Student: The target is CsoR, a copper-sensing transcriptional repressor from Actinomycetes.
Target sequence: MPDAQKLISNRLRRARGQLDAVIAAVDDSGSCRDVVTQLAAVSSALNRAGFAIVSTAMKDCLATPEADRRDTDLTTEELEKLFLMLA
Starting binder: SFEEVEYLFEKLLEMVKNENSLAETLVEIAYNIVKKAHEDNEDDGEEEDEEDREDLIDMIEDIFEILEMLLPHDPEASAALKAIRKEVKELFQ

Computed backbone of the complex, before any changes:
Amino acid sequence: MPDAQKLISNRLRRARGQLDAVIAAVDDSGSCRDVVTQLAAVSSALNRAGFAIVSTAMKDCLATPEADRRDTDLTTEELEKLFLMLA
Amino acid sequence: SFEEVEYLFEKLLEMVKNENSLAETLVEIAYNIVKKAHEDNEDDGEEEDEEDREDLIDMIEDIFEILEMLLPHDPEASAALKAIRKEVKELFQ
Repeated sequence: MPDAQKLISNRLRRARGQLDAVIAAVDDSGSCRDVVTQLAAVSSALNRAGFAIVSTAMKDCLATPEADRRDTDLTTEELEKLFLMLA
Repeated sequence: SFEEVEYLFEKLLEMVKNENSLAETLVEIAYNIVKKAHEDNEDDGEEEDEEDREDLIDMIEDIFEILEMLLPHDPEASAALKAIRKEVKELFQ
């Protein structure tokens, strides 16, 4: 299994678990501060997972000869925009 | 020290500015991540912060790998990048 896919998957699973805790806090009438703080952590964890996805795609793009590139592959310009969206 | 890291990032940014838009963008992103990881280190001391910091360090290394792929023809920028990688590694030991 590629290490990048495992890293991405693990980050998403961790974020999913944190989101479950947020839902539980809402269901238990948790304070606004506690719920928002936990939700912000989930948002950050999802952002880091997205960053790994874009970084992996960028490395693959830069390592791929142009003769091997497909029309469905993202360009470095498109990947740059994705980096900025996540930053 | 973080101040040395900041100085090296400023130098690298000037080297790539107006020369390579993607490299400029990635240098700025890497600096912001190093700054955030450094600030989290000073705030201390929760186990969850340790996993977050490891993630930030991984993100920084990903950017450094991409920058090495973008800058092989500029020996001054490559040297600056190597210096930054060394100082960042020492900062987070």

Tutor: Keep in mind that the structures and the binding changes alike are computed, by a model judging predicted interfaces, and not measured.

Student: Trial 1 is E51Y, on the binder's helix 3. Should I expect it to boost binding?

Tutor: No, expect no real change, so the baseline stays as it is. E51 makes a salt bridge with target R14. Y51 packs on R14 and hydrogen-bonds to it instead, while the binder's I29 loses its packing on target F51. An aromatic, polar side chain can probably stand in for the acid here.

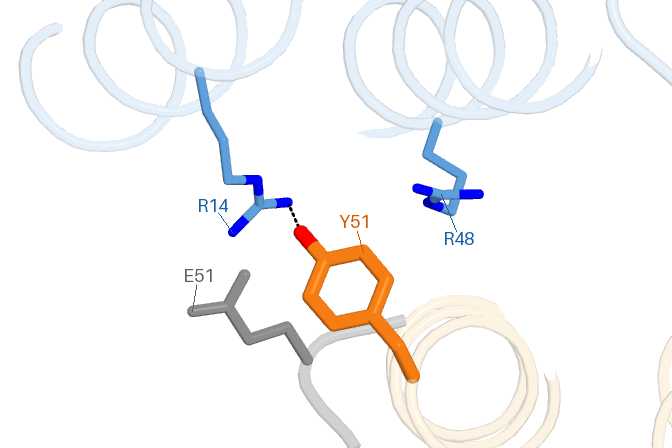
Close-up of E51Y, with the old side chain gray, the new one orange and target residues R14 and R48 blue. Throughout, dashed lines are the polar contacts of just the one model drawn; the text follows the consensus of the predictions, so the two can differ.

Student: Trial 2 is D52Q, one position along helix 3. Is the variant going to bind the target worse?

Tutor: No, better, by prediction, and Q52 joins the baseline. D52 packs on target R48 and forms a salt bridge with it. Q52 gives up both and packs on target S44. Losing a charge pair would not normally look helpful, so the contacts don't explain this gain.

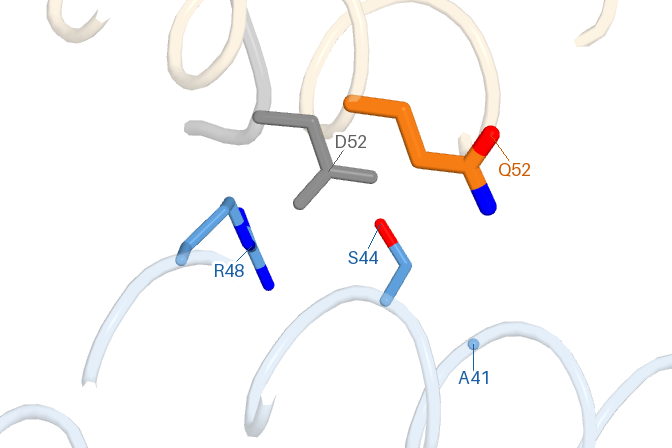
Close-up of D52Q, with target residues A41, S44 and R48.

Student: Trial 3 is D55E, also on helix 3. How does it fare against the baseline?

Tutor: It is predicted to fare worse, so D55 stays. D55 pairs with target R11 and R48. E55 pairs with R14 and R48, but only packs on R11, and the binder's E51 gains packing on R14. The acid is kept and the contacts are merely rearranged, so they don't clearly account for the drop.

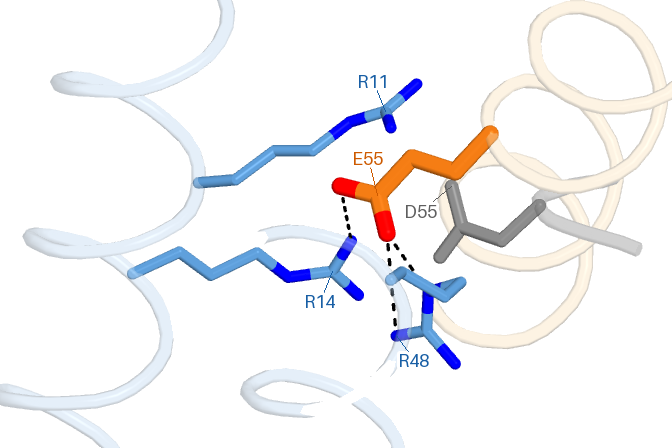
Close-up of D55E, with target residues R11, R14 and R48.

Student: Trial 4 joins three helix 3 changes, Q52K/D62N/L70Y. Is that neutral as far as binding goes?

Tutor: No, it's strongly detrimental in the predictions, and none of it is kept. In the baseline, Q52 packs on target S44, D62 forms a salt bridge with target K59 and also packs on S55, and L70 packs on L62. The variant's placement on the target is too uncertain to read new contacts. Losing D62's negative charge opposite K59 may hurt, but this trial can't divide the blame.

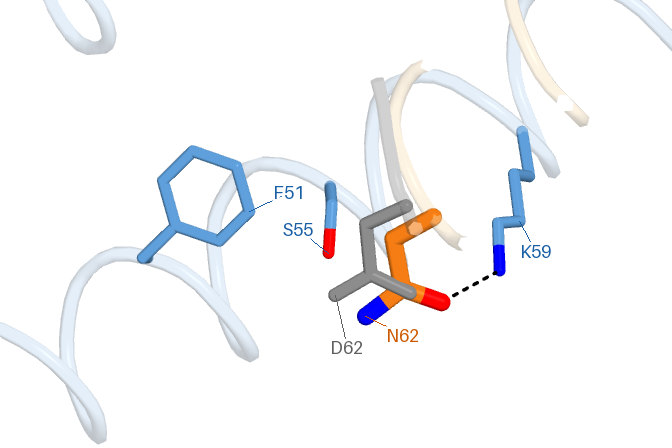
Close-up of D62N, with target residues F51, S55 and K59.

Student: Trial 5 is L56Y, on helix 3. Should I expect a boost?

Tutor: No, expect about the same binding, and L56 stays in the baseline. Neither L56 nor Y56 makes a lasting contact with the target, which probably explains why the swap matters so little.

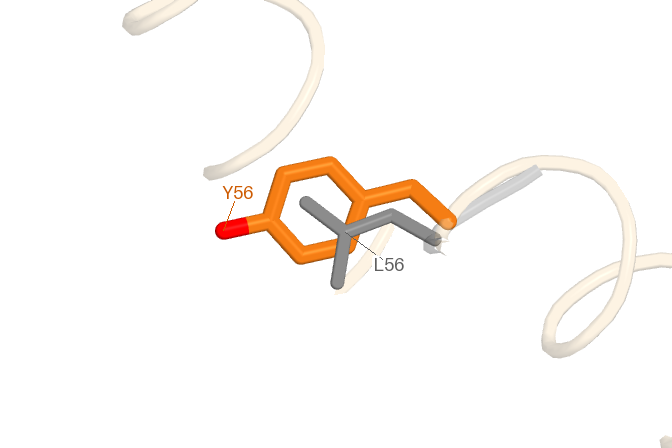
Close-up of L56Y, with no target residue close enough to be drawn.

Student: Trial 6 is L70Y on its own, near the end of helix 3. Will it bind the target worse?

Tutor: Yes, much worse, by prediction, so L70 stays. Both L70 and Y70 pack on target L62, though I29 loses its packing on target A87. Tyrosine's extra bulk and polar hydroxyl may suit a greasy neighbour poorly, but the contacts alone don't explain so large a fall.

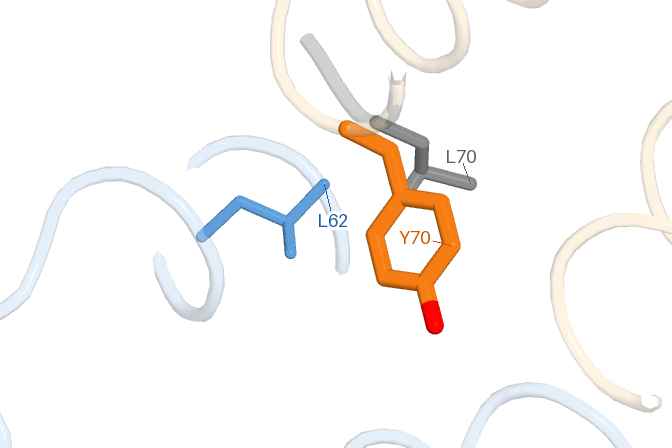
Close-up of L70Y, with target residue L62.

Student: Trial 7 is L22Y/D55W/M59L, with L22 on helix 2 and the others on helix 3. How does it fare against the baseline?

Tutor: Far worse, the model expects, and the baseline is unchanged. L22 packs on target M58, T76 and E80, D55 pairs with R11 and R48, and M59 packs on R48 and F51. The variant has no dependable placement to compare. Removing D55's charge beside arginines is a plausible cost, but the three changes can't be separated.

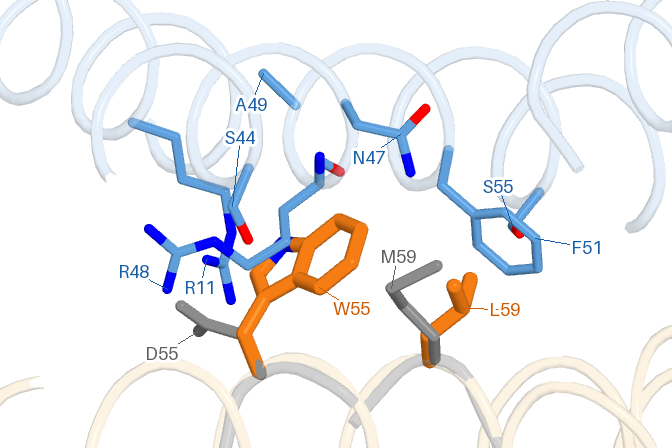
Close-up of D55W and M59L laid onto the earlier design's pose, with target residues R11, S44, N47, R48, A49, F51 and S55.

Student: Trial 8 is D55K. Is it a neutral change?

Tutor: No, it's predicted to be badly detrimental, and D55 stays. The salt bridges to target R11 and R48 vanish, leaving only packing on R48. The likely reason is charge: lysine is positive, like the arginines it faces.

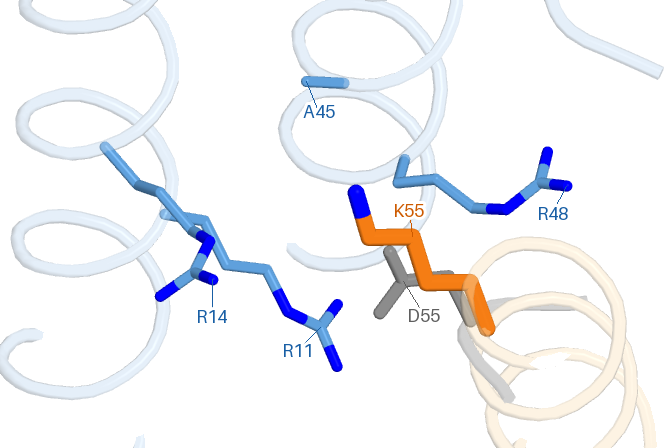
Close-up of D55K, with target residues R11, R14, A45 and R48.

Student: Trial 9 is L22W, on helix 2. Should I expect it to boost binding?

Tutor: No, expect a large decline, so L22 stays. W22 still packs on target M58 and E80 but loses T76, even as the binder's D62 gains a hydrogen bond to target S55. Tryptophan is much larger than leucine and may simply be too big here.

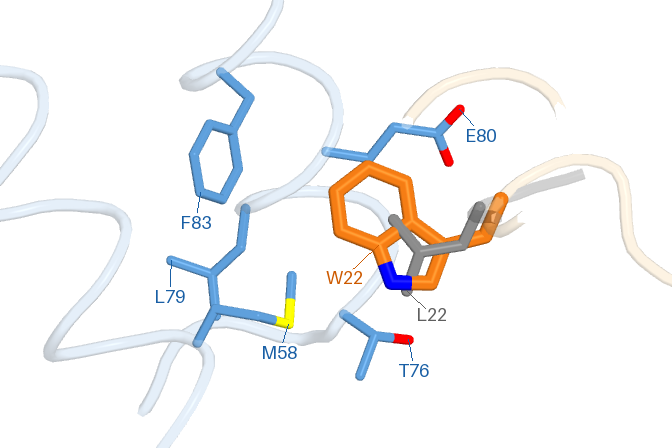
Close-up of L22W, with target residues M58, T76, L79, E80 and F83.

Student: Trial 10 is I29V, also on helix 2. Is the variant going to bind worse?

Tutor: Yes, worse, by prediction, and I29 stays. I29 packs on target F51, F83 and A87, while V29 keeps only A87. Valine is smaller, so it probably fills the space beside the two phenylalanines less well.

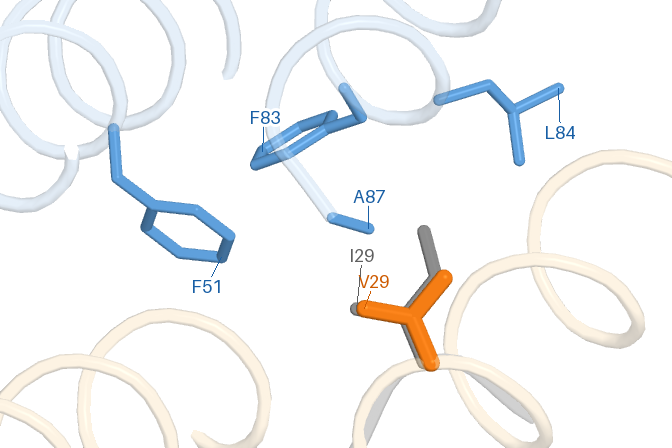
Close-up of I29V, with target residues F51, F83, L84 and A87.

Student: Trial 11 is L22M/E48D/E65G, spanning helix 2, a loop and helix 3. How does it fare against the baseline?

Tutor: It is expected to fare worse, and the baseline holds. M22 keeps target M58 and T76 but loses E80. E48 only grazes target T37, and D48 misses it. E65 packs on target K59 and forms a salt bridge with it, and G65 does neither. Losing that charge pair may contribute, but no single change can be blamed.

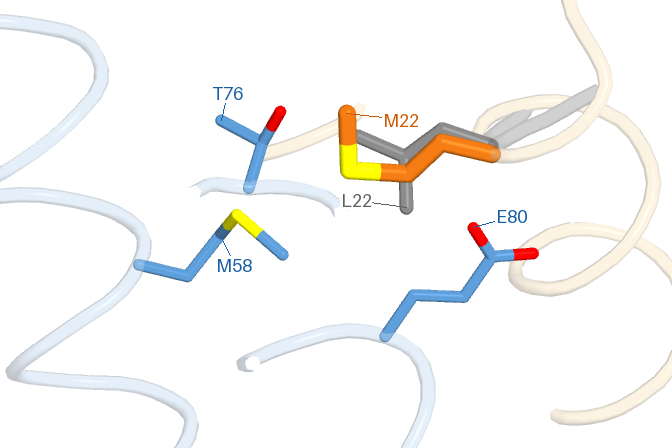
Close-up of L22M, with target residues M58, T76 and E80.

Student: Trial 12 is D55E/D62E/M69T, all on helix 3. Is it neutral?

Tutor: No, it's strongly detrimental by prediction, and nothing is carried forward. E55 keeps target R48 but loses R11. E62 trades its K59 salt bridge for packing on F51 and a hydrogen bond to S55. T69 keeps L62 but drops K59 and A63. Elsewhere, I33 loses F51 and D58 loses its salt bridge with R11. The shared loss of charge pairs and packing fits the result, without isolating a culprit.

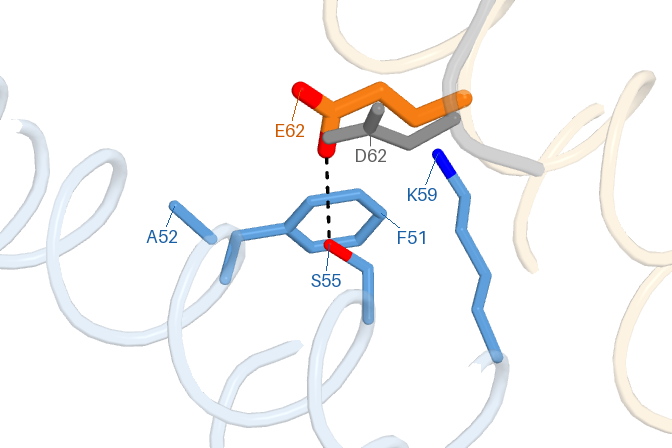
Close-up of D62E, with target residues F51, A52, S55 and K59.

Student: Trial 13 is D62Q alone. Should I expect a boost?

Tutor: No, expect a decline, so D62 stays. The salt bridge with target K59 becomes a hydrogen bond, the packing on S55 and K59 goes, and the binder's E65 also stops packing on K59. Glutamine is uncharged, so it likely holds the lysine less strongly.

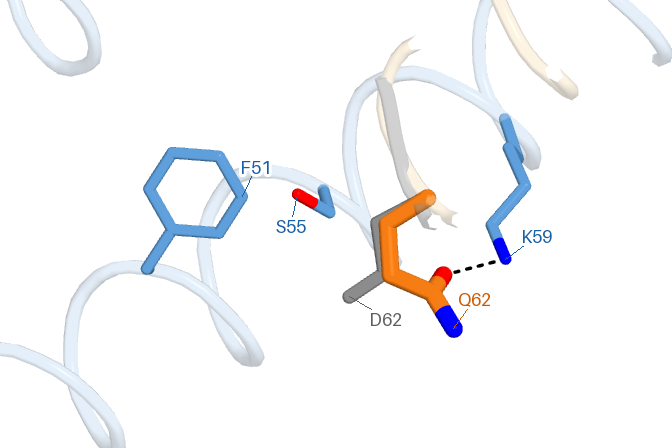
Close-up of D62Q, with target residues F51, S55 and K59.

Student: Trial 14 is L22M/I29K/D62T, across helices 2 and 3. Will it bind the target worse?

Tutor: Yes, worse, the predictions say, and the baseline stays. M22 swaps target T76 for F83. K29 keeps F83, loses F51 and A87, and hydrogen-bonds to the backbone of L86. T62 packs on F51 but abandons S55 and K59. S21 gains a hydrogen bond to E80, while I33, D58 and E65 lose contacts with F51, R11 and K59 respectively. Losing D62's charge probably matters, though the trial can't prove it.

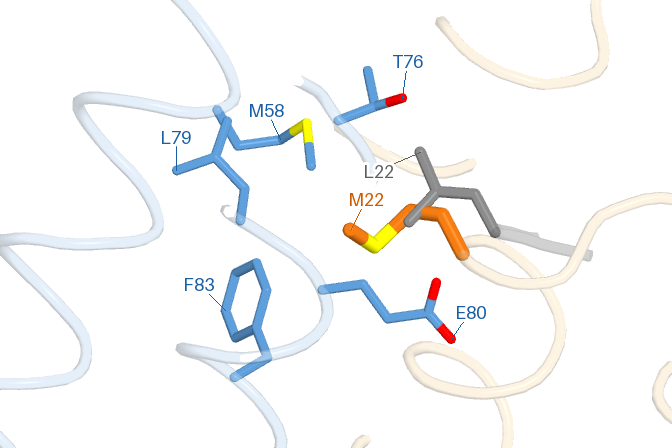
Close-up of L22M, with target residues M58, T76, L79, E80 and F83.

Student: Trial 15 is I33R, on helix 2. How does it fare against the baseline?

Tutor: It is predicted to fare better, and R33 joins the baseline. I33 only packs on target F51. R33 keeps that packing and adds hydrogen bonds to N47 and to the backbone of L86, though the binder's I63 loses F51. A long, polar side chain that can still pack seems to suit this spot.

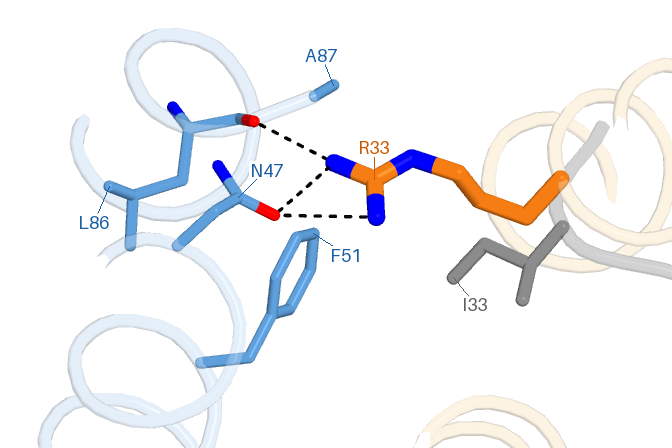
Close-up of I33R, with target residues N47, F51, L86 and A87.

Student: Trial 16 is Q52D/D55E/L56Y, returning position 52 to its starting residue. Is it a neutral change?

Tutor: No, it's beneficial by prediction, and all three enter the baseline. Q52 has no lasting contact at this stage, whereas D52 pairs with target R14 and R48. E55 pairs with R11, R14 and R48, where D55's side chain pairs with R11 alone, and Y56 packs on R48. D49 also gains a salt bridge with R14. More negative charge facing arginines likely helps, but the credit belongs to the group.

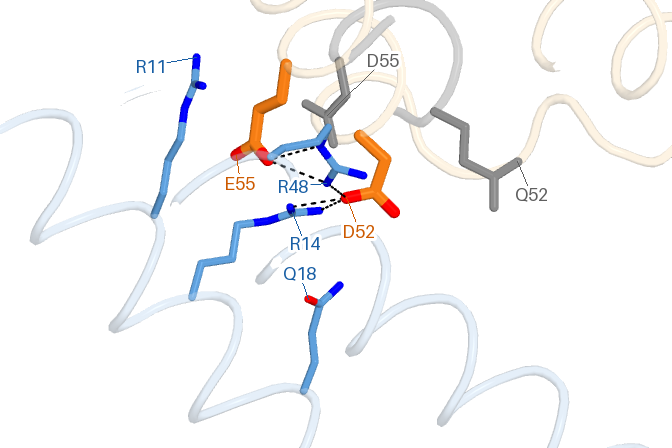
Close-up of D55E and Q52D, with target residues R11, R14, Q18 and R48.

Student: Trial 17 is D52I. Should I expect it to boost binding?

Tutor: No, expect a steep decline, so D52 stays. Its salt bridges with target R14 and R48 disappear, and I52 just brushes R48. An uncharged, greasy side chain can't pair with arginines, which is the probable reason.

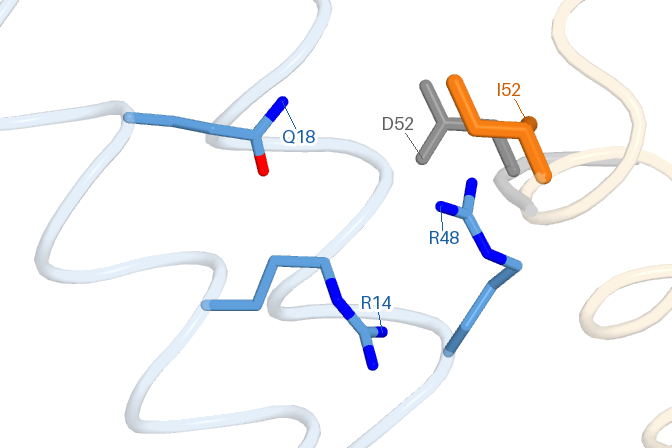
Close-up of D52I, with target residues R14, Q18 and R48.

Student: Which design comes out on top?

Tutor: The one from trial 16, which differs from the start by I33R/D55E/L56Y and is predicted to bind far better.
Final binder: SFEEVEYLFEKLLEMVKNENSLAETLVEIAYNRVKKAHEDNEDDGEEEDEEDREEYIDMIEDIFEILEMLLPHDPEASAALKAIRKEVKELFQ

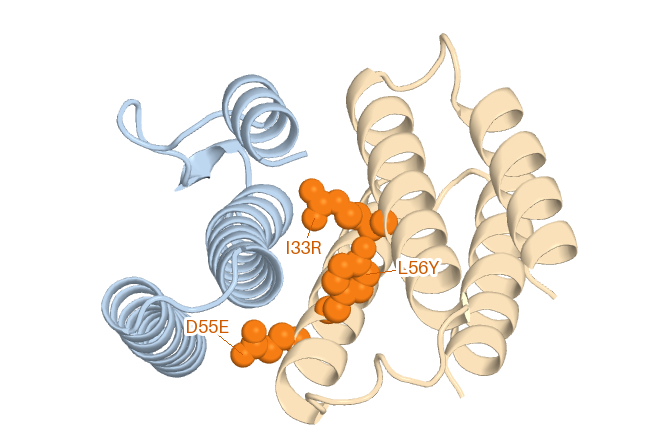
The whole final complex, target pale blue and binder pale orange, with the side chains that differ from the start as orange spheres.

Student: So what does this target want from a binder?

Tutor: The predictions favor acids facing target R11, R14 and R48. At 55, aspartate or glutamate serves, depending on its neighbours, and lysine is to be avoided. At 52, glutamine beats aspartate in the starting design, yet aspartate returns in the winning trio, and isoleucine then fails badly. Position 51 tolerates tyrosine in place of glutamate.

Opposite target K59, keep D62: glutamine alone weakens predicted binding, and asparagine, glutamate and threonine appear only in losing groups. E65 also pairs with K59, but its loss is never tested alone.

Along the greasy stretch, keep L22, I29 and L70. Tryptophan at 22, valine at 29 and tyrosine at 70 each do harm alone. Methionine at 22 and lysine at 29 appear only in losing combinations, so their own effects remain open.

At 33, favor arginine, which packs on target F51 and also hydrogen-bonds. At 56, tyrosine is neutral alone and its share in the winning trio is unknown.